# Side-chain changes in a minibinder for a NusB/RsmB/TIM44 domain

The target was a NusB/RsmB/TIM44 domain-containing protein from Rhodospirillales.

Target sequence: MPSNDGCSPAFLFTKTMSGSKFNRKASSSGRLAAVLALYEIDLVGADVDEVLLSYKDRRWKAFQTELTQTLIEEEEEDVSLPLPDRSVLPLIVRGVLAERDNLDEILQPCLCGEDRRVESFQELVRAVLRAAAYEIIHRKSVPFGTISGDYVAIANAFFNDNQPGVVNAVLSALGRKERPPTLNKNFSNIRDN

Starting binder: MKIKLKIENIALVEILSANVKTKKQIKFFNKLMDDFPKKEDDDEMIEVLEEFKDLAREIKKER

Co-folded model of the target and the binder:
Amino acid sequence: MPSNDGCSPAFLFTKTMSGSKFNRKASSSGRLAAVLALYEIDLVGADVDEVLLSYKDRRWKAFQTELTQTLIEEEEEDVSLPLPDRSVLPLIVRGVLAERDNLDEILQPCLCGEDRRVESFQELVRAVLRAAAYEIIHRKSVPFGTISGDYVAIANAFFNDNQPGVVNAVLSALGRKERPPTLNKNFSNIRDN
Amino acid sequence: MKIKLKIENIALVEILSANVKTKKQIKFFNKLMDDFPKKEDDDEMIEVLEEFKDLAREIKKER
């Protein structure tokens, strides 16, 4: 397997776009809603409690129509995204807001280029990176591939350019740092074949 | 004629529609909504989207 330096978006783009669809699970909807909520809070200074309440039903239904048309336009199938998971959405939003500066510090070395900062990204890209970073760091019971796959799919839904590849590269670097293989000499993982 | 928007653009417009409060903000938003469907190339649409972001910054300042 070629080791991408994390800044080769063309390859990552092709693999991600061809093999990744947004999952129709309440937890995946929760991640998407969390990104949108964080974006709204960052962009217009919206109140956290009001935003979270709106995404439990009313705002989600409004976005769902537009999201479905955009996410699956070429399929032309009747696709309905479930309501956001009631625990995942507030967990991510409140977690990111409580730890934003720490998350940005942890993300910083994972960015491509020495002069990139988390704050220099578009507000929506920042929301994706911070939400994903929060889960990668704090939700160790959730597999890395599950987290990163959802957030890369979200990025693909938002952007036509190289941003989904950048997101994938950043999250891969973060995953290597925060979730190193726990290769100890245990019984199940190291064997001579 | 319907113009398909990326989710970012849809989210931005939906967020602004939910957060405009003053008559000035609403008037600005309505003007941008009238202008947005008339743009035919990516550069013109980017310019209108940046104006939507200017409105977002104004809303944030007033909070």
């Amino acid at each position: 397997m070629p080791s991408n330096d994390g800044c080769s978006p063309a390859f990552l783009f092709t693999k991600t776009m061809s093999g990744s669809k947004f999952n129709r699970k309440a937890s995946s909807s929760g991640r998407l809603a969390a990104v949108l909520a964080l974006y709204e809070i960052d962009l217009v200074g919206a109140d956290v409690d009001e935003v979270l309440l709106s995404y439990k039903d009313r705002r989600w239904k409004a976005f769902q129509t537009e999201l479905t048309q955009t996410l699956i336009e070429e399929e032309e199938e009747d696709v309905s995204l479930p309501l956001p998971d009631r625990s995942v959405l507030p967990l991510i939003v409140r977690g990111v807001l409580a730890e934003r500066d720490n998350l940005d510090e942890i993300l910083q070395p994972c960015l491509c280029g020495e002069d990139r900062r988390v704050e220099s990204f578009q507000e929506l890209v920042r929301a994706v990176l911070r939400a994903a970073a929060y889960e990668i760091i704090h939700r160790k019971s959730v597999p890395f591939g599950t987290i990163s796959g959802d957030y890369v799919a979200i990025a693909n839904a938002f952007f036509n350019d190289n941003q989904p590849g950048v997101v994938n590269a950043v999250l891969s670097a973060l995953g290597r740092k925060e979730r190193p293989p726990t290769l100890n000499k245990n019984f199940s993982n190291i064997r001579d074949n | 004629m319907k113009i398909k928007l990326k989710i970012e653009n849809i989210a931005l417009v939906e967020i602004l529609s939910a957060n405009v409060k003053t008559k000035k903000q609403i008037k600005f938003f309505n003007k941008l909504m009238d202008d947005f469907p008339k743009k035919e190339d990516d550069d013109e649409m980017i310019e209108v989207l940046e104006e939507f972001k200017d409105l977002a910054r104004e809303i944030k300042k007033e909070r």

All structures and binding effects described here, however plausible, were computed rather than measured.

## 1. p.Lys6Leu and p.Ala56His

This variant was predicted to bind far less strongly than the starting binder, which remained the working design. In the binder's first helix, Lys6 had hydrogen-bonded to target Asn160 and the Asn156 backbone, while Ala56, in the third helix, had rested against target Leu43. Leucine cannot make those side-chain bonds, and histidine needs more room than alanine. Either could have mattered, but no reliable pose emerged.

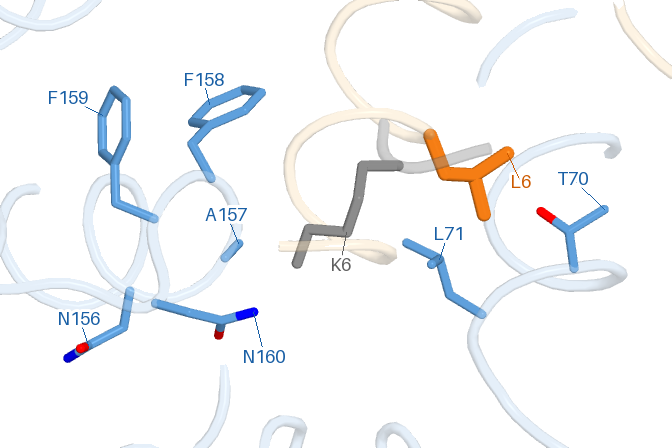
The p.Lys6Leu site, with the old side chain gray, the new one orange and target residues, including Asn156, Phe158 and Asn160, blue. Dashes in these pictures mark polar contacts in a single prediction; the discussion ignores those that don't recur across predictions.

## 2. p.Ile7Lys and p.Ile10Glu

With these mutations, predicted binding got worse, and neither was kept. Binder Ile7 had nestled among target Leu67, Thr70, Leu71, Ala157 and Phe158. Lysine kept only the last two contacts, although it formed a salt bridge with target Glu66. Meanwhile, binder Glu10 put a negative charge beside that same glutamate. Lost packing and charge repulsion plausibly outweighed the new bridge.

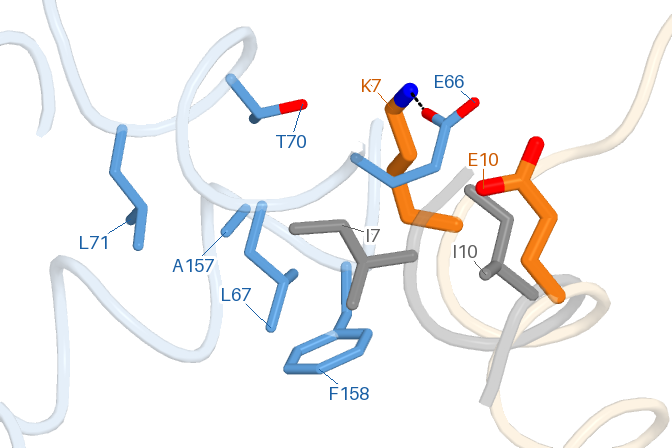
The p.Ile7Lys and p.Ile10Glu mutations near target Glu66, Leu67 and Phe158.

## 3. p.Leu5Ile and p.Ala18Leu

For this variant, the modelled interface bound much worse, and the working design stood. Both positions lay at the margin of the binder's first helix, with Leu5 grazing target Thr70 and Ala18 grazing target Arg59. The variant could not be placed with confidence, and such faint contacts did not explain the loss.

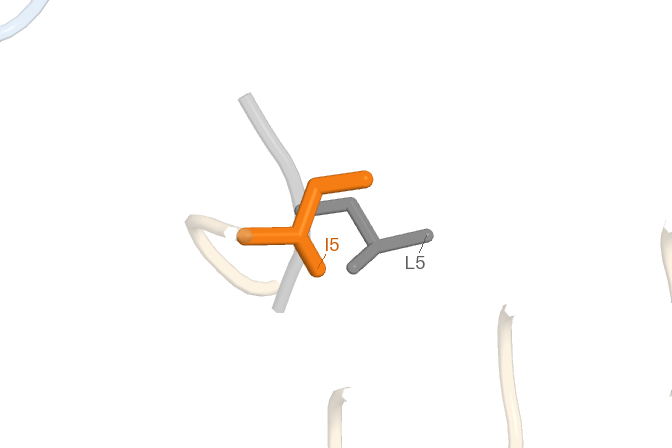
The p.Leu5Ile mutation, overlaid on the earlier pose, with no target residue near enough to draw.

## 4. p.Ile7Val and p.Leu12Ile

This mutant was expected to bind about as avidly as the working design, and it was not adopted. The shorter binder Val7 kept target Thr70, Ala157 and Phe158 but lost Leu67 and Leu71. Binder Ile12 settled against target Leu43, which leucine had only brushed, and binder Lys53 gained a salt bridge with target Glu123. Gains and losses may have cancelled.

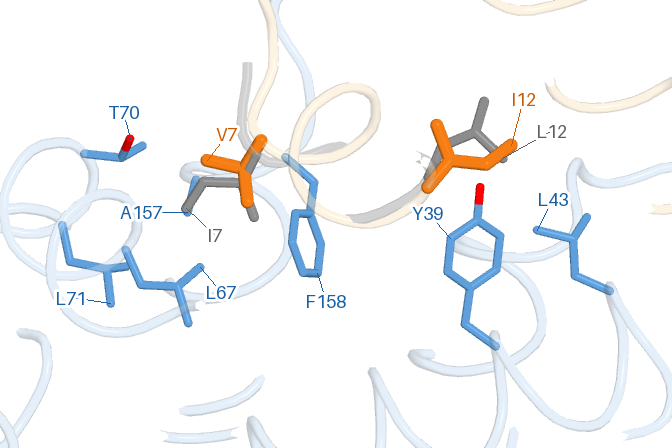
The p.Ile7Val and p.Leu12Ile mutations among target Leu43, Thr70, Ala157 and Phe158.

## 5. p.Lys53Arg and p.Ala56Gly

By the model's reckoning, this variant was a far weaker binder, and it was set aside. In the binder's third helix, Lys53 had lightly touched target Tyr39 and Gln122. Glycine at binder position 56 removed the methyl group that had met target Leu43, and glycine also tends to loosen helices. With no trustworthy pose, the cause stayed uncertain.

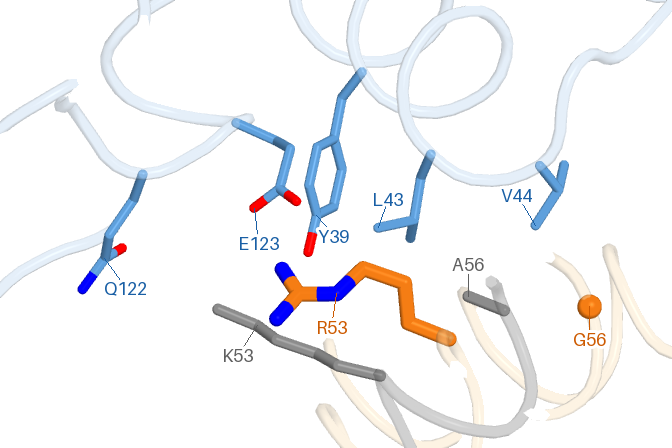
The p.Lys53Arg and p.Ala56Gly mutations, overlaid on the earlier pose, near target Tyr39, Leu43 and Gln122.

## 6. p.Lys6Arg and p.Lys53Arg

These changes helped predicted binding, and both entered the working design. Binder Arg6 kept the hydrogen bond to target Asn160 but gave up Asn156 and Phe158, while binder Arg53 found no lasting partner. The new contacts arose elsewhere: binder Glu8, Ile15 and Ile59 met target Phe159, Leu43 and Val44, respectively. The binder may have seated itself better overall, but neither arginine could be credited alone.

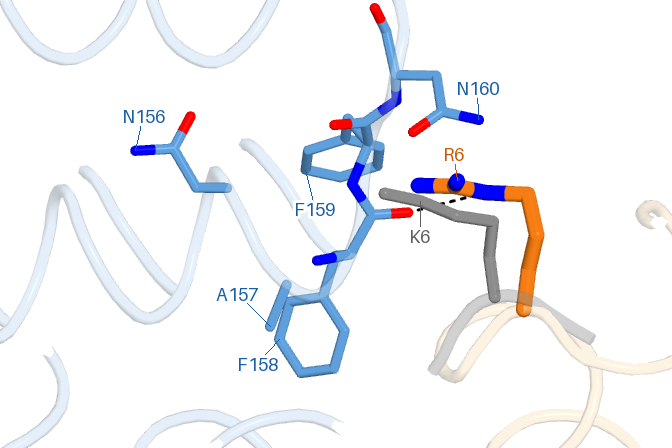
The p.Lys6Arg mutation beside target Asn156, Phe158 and Asn160.

## 7. p.Ile15Tyr and p.Ala18Leu

This variant probably bound far less strongly, according to the prediction, and it was dropped. Binder Ile15 had fitted against target Tyr39, Glu40, Leu43 and Val44, where a tyrosine ring may have been too bulky. No dependable pose showed this, however, and p.Ala18Leu, near target Arg59, had also been part of the much weaker prediction for variant 3.

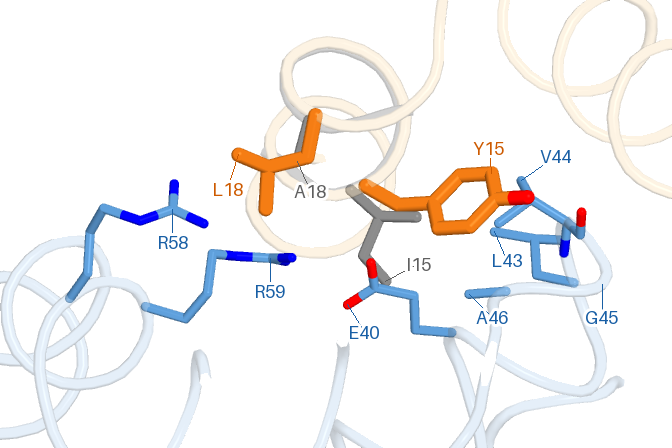
The p.Ile15Tyr and p.Ala18Leu mutations, overlaid on the earlier pose, near target Glu40, Val44 and Arg59.

## 8. p.Ile7Leu and p.Lys24Glu

Here, computed binding stayed roughly where it was, and so did the working design. Binder Leu7 preserved isoleucine's contacts with target Leu67, Thr70, Ala157 and Phe158, suggesting that this patch accepted either aliphatic shape. Position 24, in the binder's second helix, made no steady target contact with either charge. Binder Ala11 and Ile59 lost their hold on target Phe63 and Val44 without evident cost.

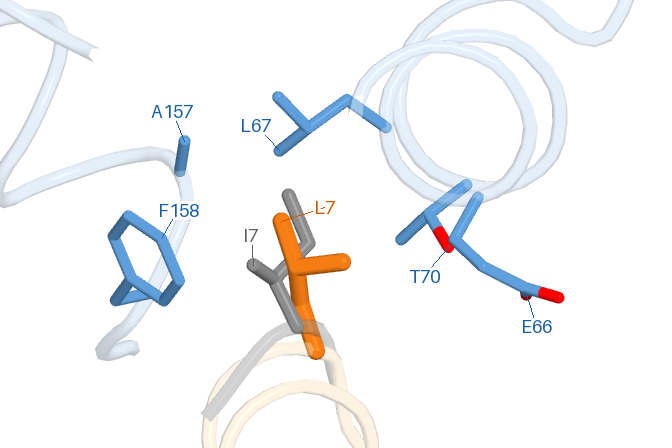
The p.Ile7Leu mutation against target Leu67, Thr70, Ala157 and Phe158.

## 9. p.Ile59Val and p.Arg63Lys

For this variant, the interface was predicted to bind much worse, and neither mutation was retained. Binder Ile59 had leaned on target Val44, while the binder's terminal Arg63 had hydrogen-bonded to the Val44 backbone and touched target Gly45. Both replacements were shorter and may have fallen out of reach, although no credible pose was available to check.

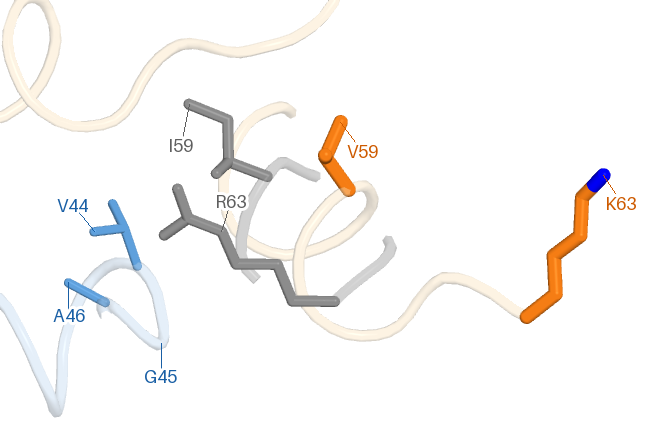
The p.Ile59Val and p.Arg63Lys mutations, overlaid on the earlier pose, beside target Val44, Gly45 and Ala46.

## 10. p.Glu8Thr and p.Asn19Phe

This mutant was expected to bind far less avidly, and the working design was unchanged. Binder Thr8 exchanged glutamate's contacts with target Leu124 and Phe159 for one with Phe158. Binder Phe19 lay against target Glu40, Val44 and Ala46 but could not reproduce asparagine's hydrogen bond to Glu40. Covering a carboxylate while removing its partner may have been costly, even though binder Arg63 gained a bond to the target's Gly45 backbone.

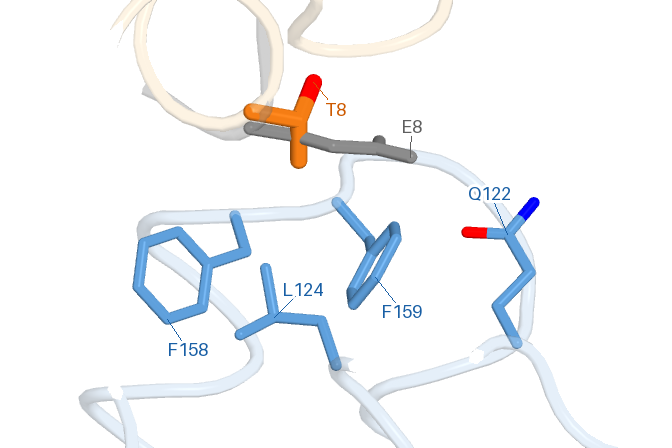
The p.Glu8Thr mutation near target Leu124, Phe158 and Phe159.

## 11. p.Ile7Tyr and p.Arg63Tyr

The model reckoned this variant a much weaker binder, and it went no further. Binder Tyr7 kept target Leu67, Ala157 and Phe158 but lost Thr70. Binder Tyr63 touched target Gly45 and Ala46 without arginine's bond to the Val44 backbone. The salt bridge from binder Lys60 to target Asp42 also disappeared, as did packing by binder Arg6 and Ala11. The rings may have disturbed both ends of the interface.

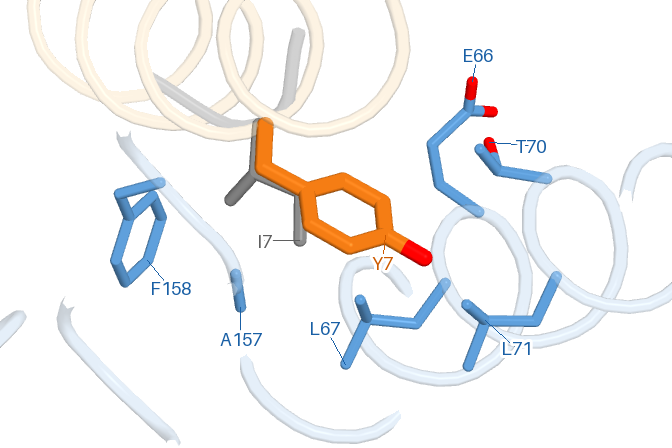
The p.Ile7Tyr mutation among target Leu67, Thr70, Ala157 and Phe158.

## 12. p.Leu12Val and p.Leu16Gln

These changes greatly hurt predicted binding and were discarded. Binder Leu12 had only skimmed target Tyr39 and Leu43, and binder Leu16 had skimmed target Val44. Those contacts explained little, and the variant had no convincing pose. The leucines may instead have supported the binder's own fold.

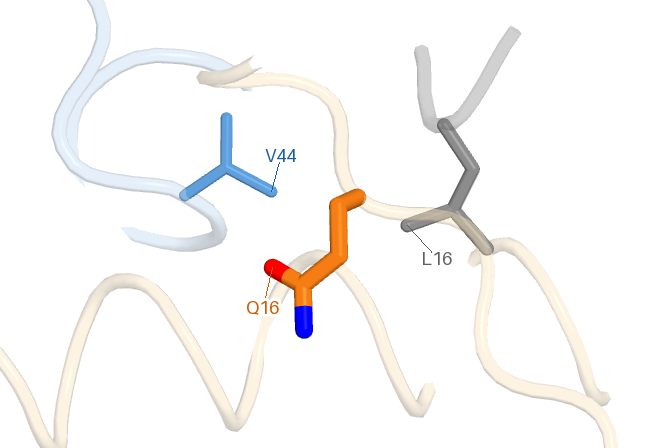
The p.Leu16Gln mutation, overlaid on the earlier pose, beside target Val44.

## 13. p.Ile3Leu and p.Ala56Gly

This variant was predicted to bind far more strongly and became the working design. Binder Ile3 had made no steady target contact, whereas Leu3 packed against target Leu71, Glu74 and Glu76. Binder Lys4 gained hydrogen bonds to the backbones of target Asn156 and Phe159, and binder Arg6 moved from target Asn160 to salt bridges with Glu73 and Glu74.

This new grip at the start of the helix plausibly outweighed the losses: binder Ile7 left target Thr70 and Ala157, and binder Gly56 only grazed target Leu43 and Val44. Since p.Ala56Gly had also been in variant 5, its effect seemed to depend on the accompanying mutations.

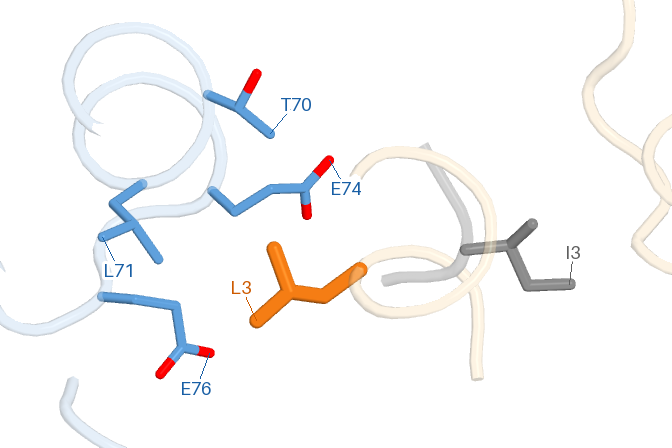
The p.Ile3Leu mutation near target Leu71, Glu74 and Glu76, with the old binder overlaid on the new pose.

## 14. p.Arg6Asn and p.Arg53His

With this pair, modelled binding got much worse, and both arginines stayed. Short, neutral Asn6 in the binder lost the salt bridges to target Glu73 and Glu74, and binder Leu3 lost its packing too. Binder His53 traded contacts with target Leu43 and Gln122 for a hydrogen bond to Tyr39. That bond and scattered new packing apparently could not make up for the loosened start of the helix.

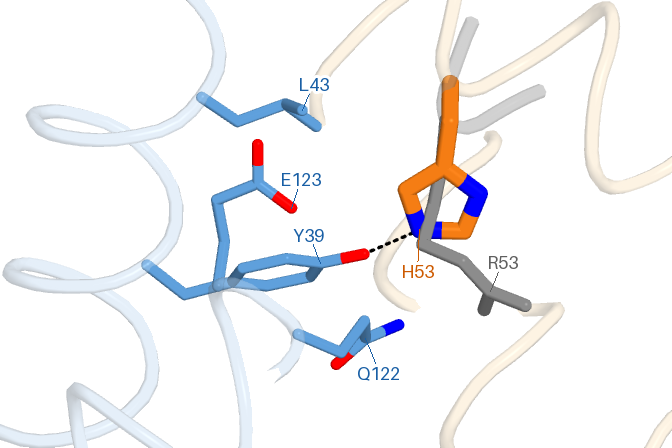
The p.Arg53His mutation among target Tyr39, Leu43 and Gln122.

## 15. p.Lys4Phe and p.Ile15Lys

For this variant, the computed interface bound far worse, and it was not carried forward. Phenylalanine could not supply binder Lys4's hydrogen bonds to the target backbone at Asn156 and Phe159. Lysine at binder position 15 brought charge to a spot where isoleucine had packed against target Tyr39, Glu40 and Val44. Either mismatch could account for the lack of a reliable pose.

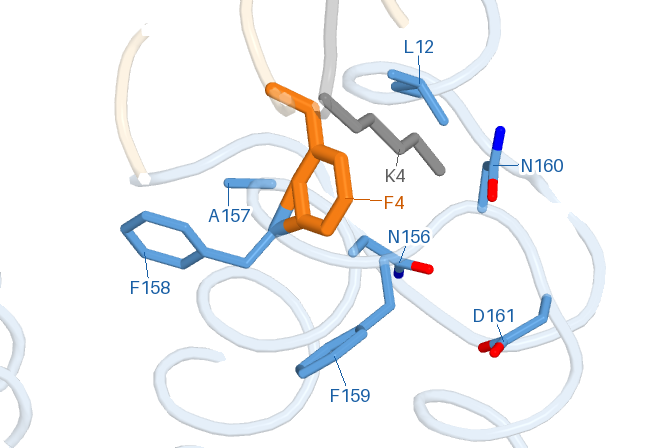
The p.Lys4Phe mutation near target Asn156, Phe158 and Phe159.

## 16. p.Met1Phe and p.Lys4Arg

This mutant was expected to bind less avidly than the working design, which was retained. Binder Phe1 touched target Asn160, as methionine had, and added a backbone hydrogen bond to it. Binder Arg4 still bonded to target Asn156 but exchanged the Phe159 bond for one to Asn160 and left Phe158. Binder Glu8 also lost target Leu124. Lysine's compact amino group may have suited this site better.

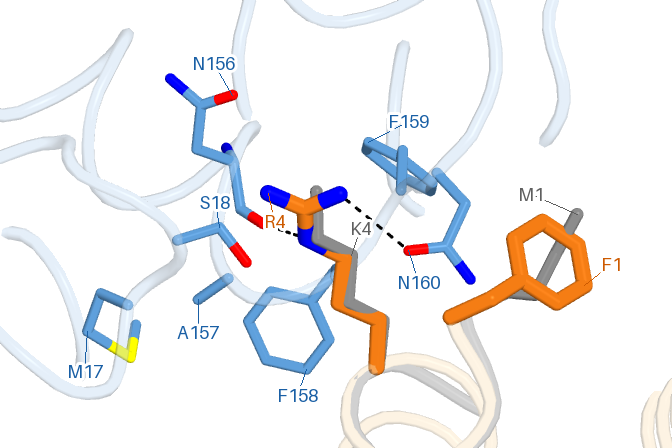
The p.Met1Phe and p.Lys4Arg mutations near target Asn156, Phe159 and Asn160.

## 17. p.Arg6Gln and p.Asn19Ser

By the model's estimate, this variant was a far weaker binder, and it was not kept. Glutamine lacked the charge with which binder Arg6 had paired with target Glu73 and Glu74. Serine may have been too short to replace binder Asn19's hydrogen bond to target Glu40. No pose was firm enough to separate these possibilities.

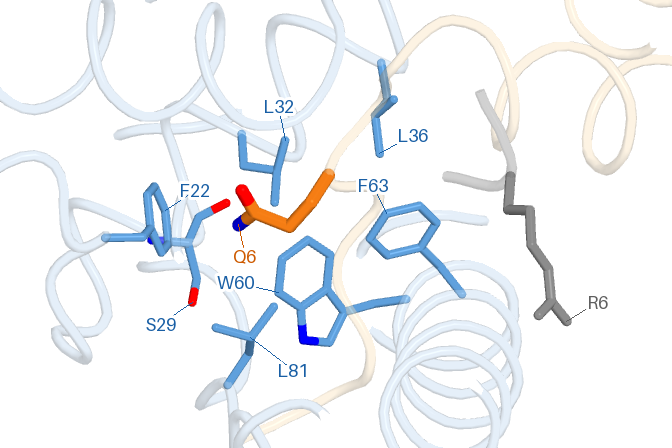
The p.Arg6Gln mutation, overlaid on the earlier pose, with target residues including Leu32, Leu36, Trp60 and Phe63.

## What the predictions favored

The best design was variant 13, which carried p.Ile3Leu, p.Lys6Arg, p.Lys53Arg and p.Ala56Gly. It had a confidently modelled interface and far better predicted binding than the starting binder.

Final binder: MKLKLRIENIALVEILSANVKTKKQIKFFNKLMDDFPKKEDDDEMIEVLEEFRDLGREIKKER

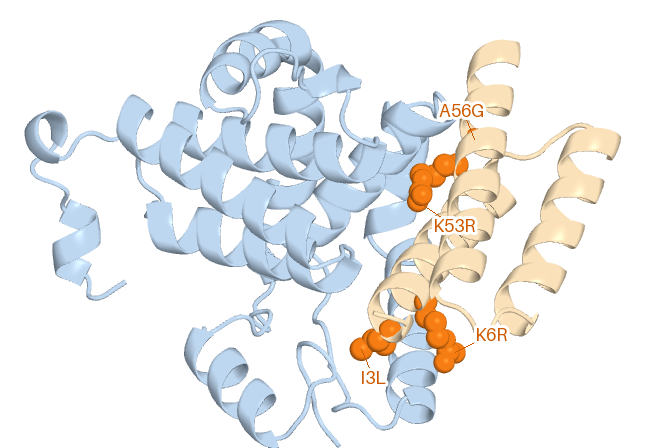
The final complex, with the target pale blue, the binder pale orange and side chains that differ from the start as orange spheres.

Because mutations always came in pairs, each preference remained an inference. In the binder's first helix, the predictions favored leucine at position 3 against target Leu71, lysine at 4 for the target's Asn156 and Phe159 backbone, and arginine at 6 facing target Glu73 and Glu74. Binder position 7 suited an aliphatic residue near target Phe158, whether isoleucine, leucine or valine. Further along, binder Glu8 bonded to target Tyr39, binder Ile15 covered target Tyr39 and Val44, and binder Asn19 bonded to target Glu40.

At the binder's far end, the favored design paired Arg57 with target Glu123, Lys60 with target Asp42, and Arg63 with the target backbone at Val44 and Gly45.

The predictions argued against charged or aromatic residues at binder positions 7 and 15, an acid facing target Glu66, and the loss of positive charge at binder positions 4 and 6 or of the hydrogen bonds from 19 and 63. Overall, they favored modest aliphatic side chains on the target's hydrophobic patches, flanked by hydrogen-bond donors for its acidic residues and exposed backbone.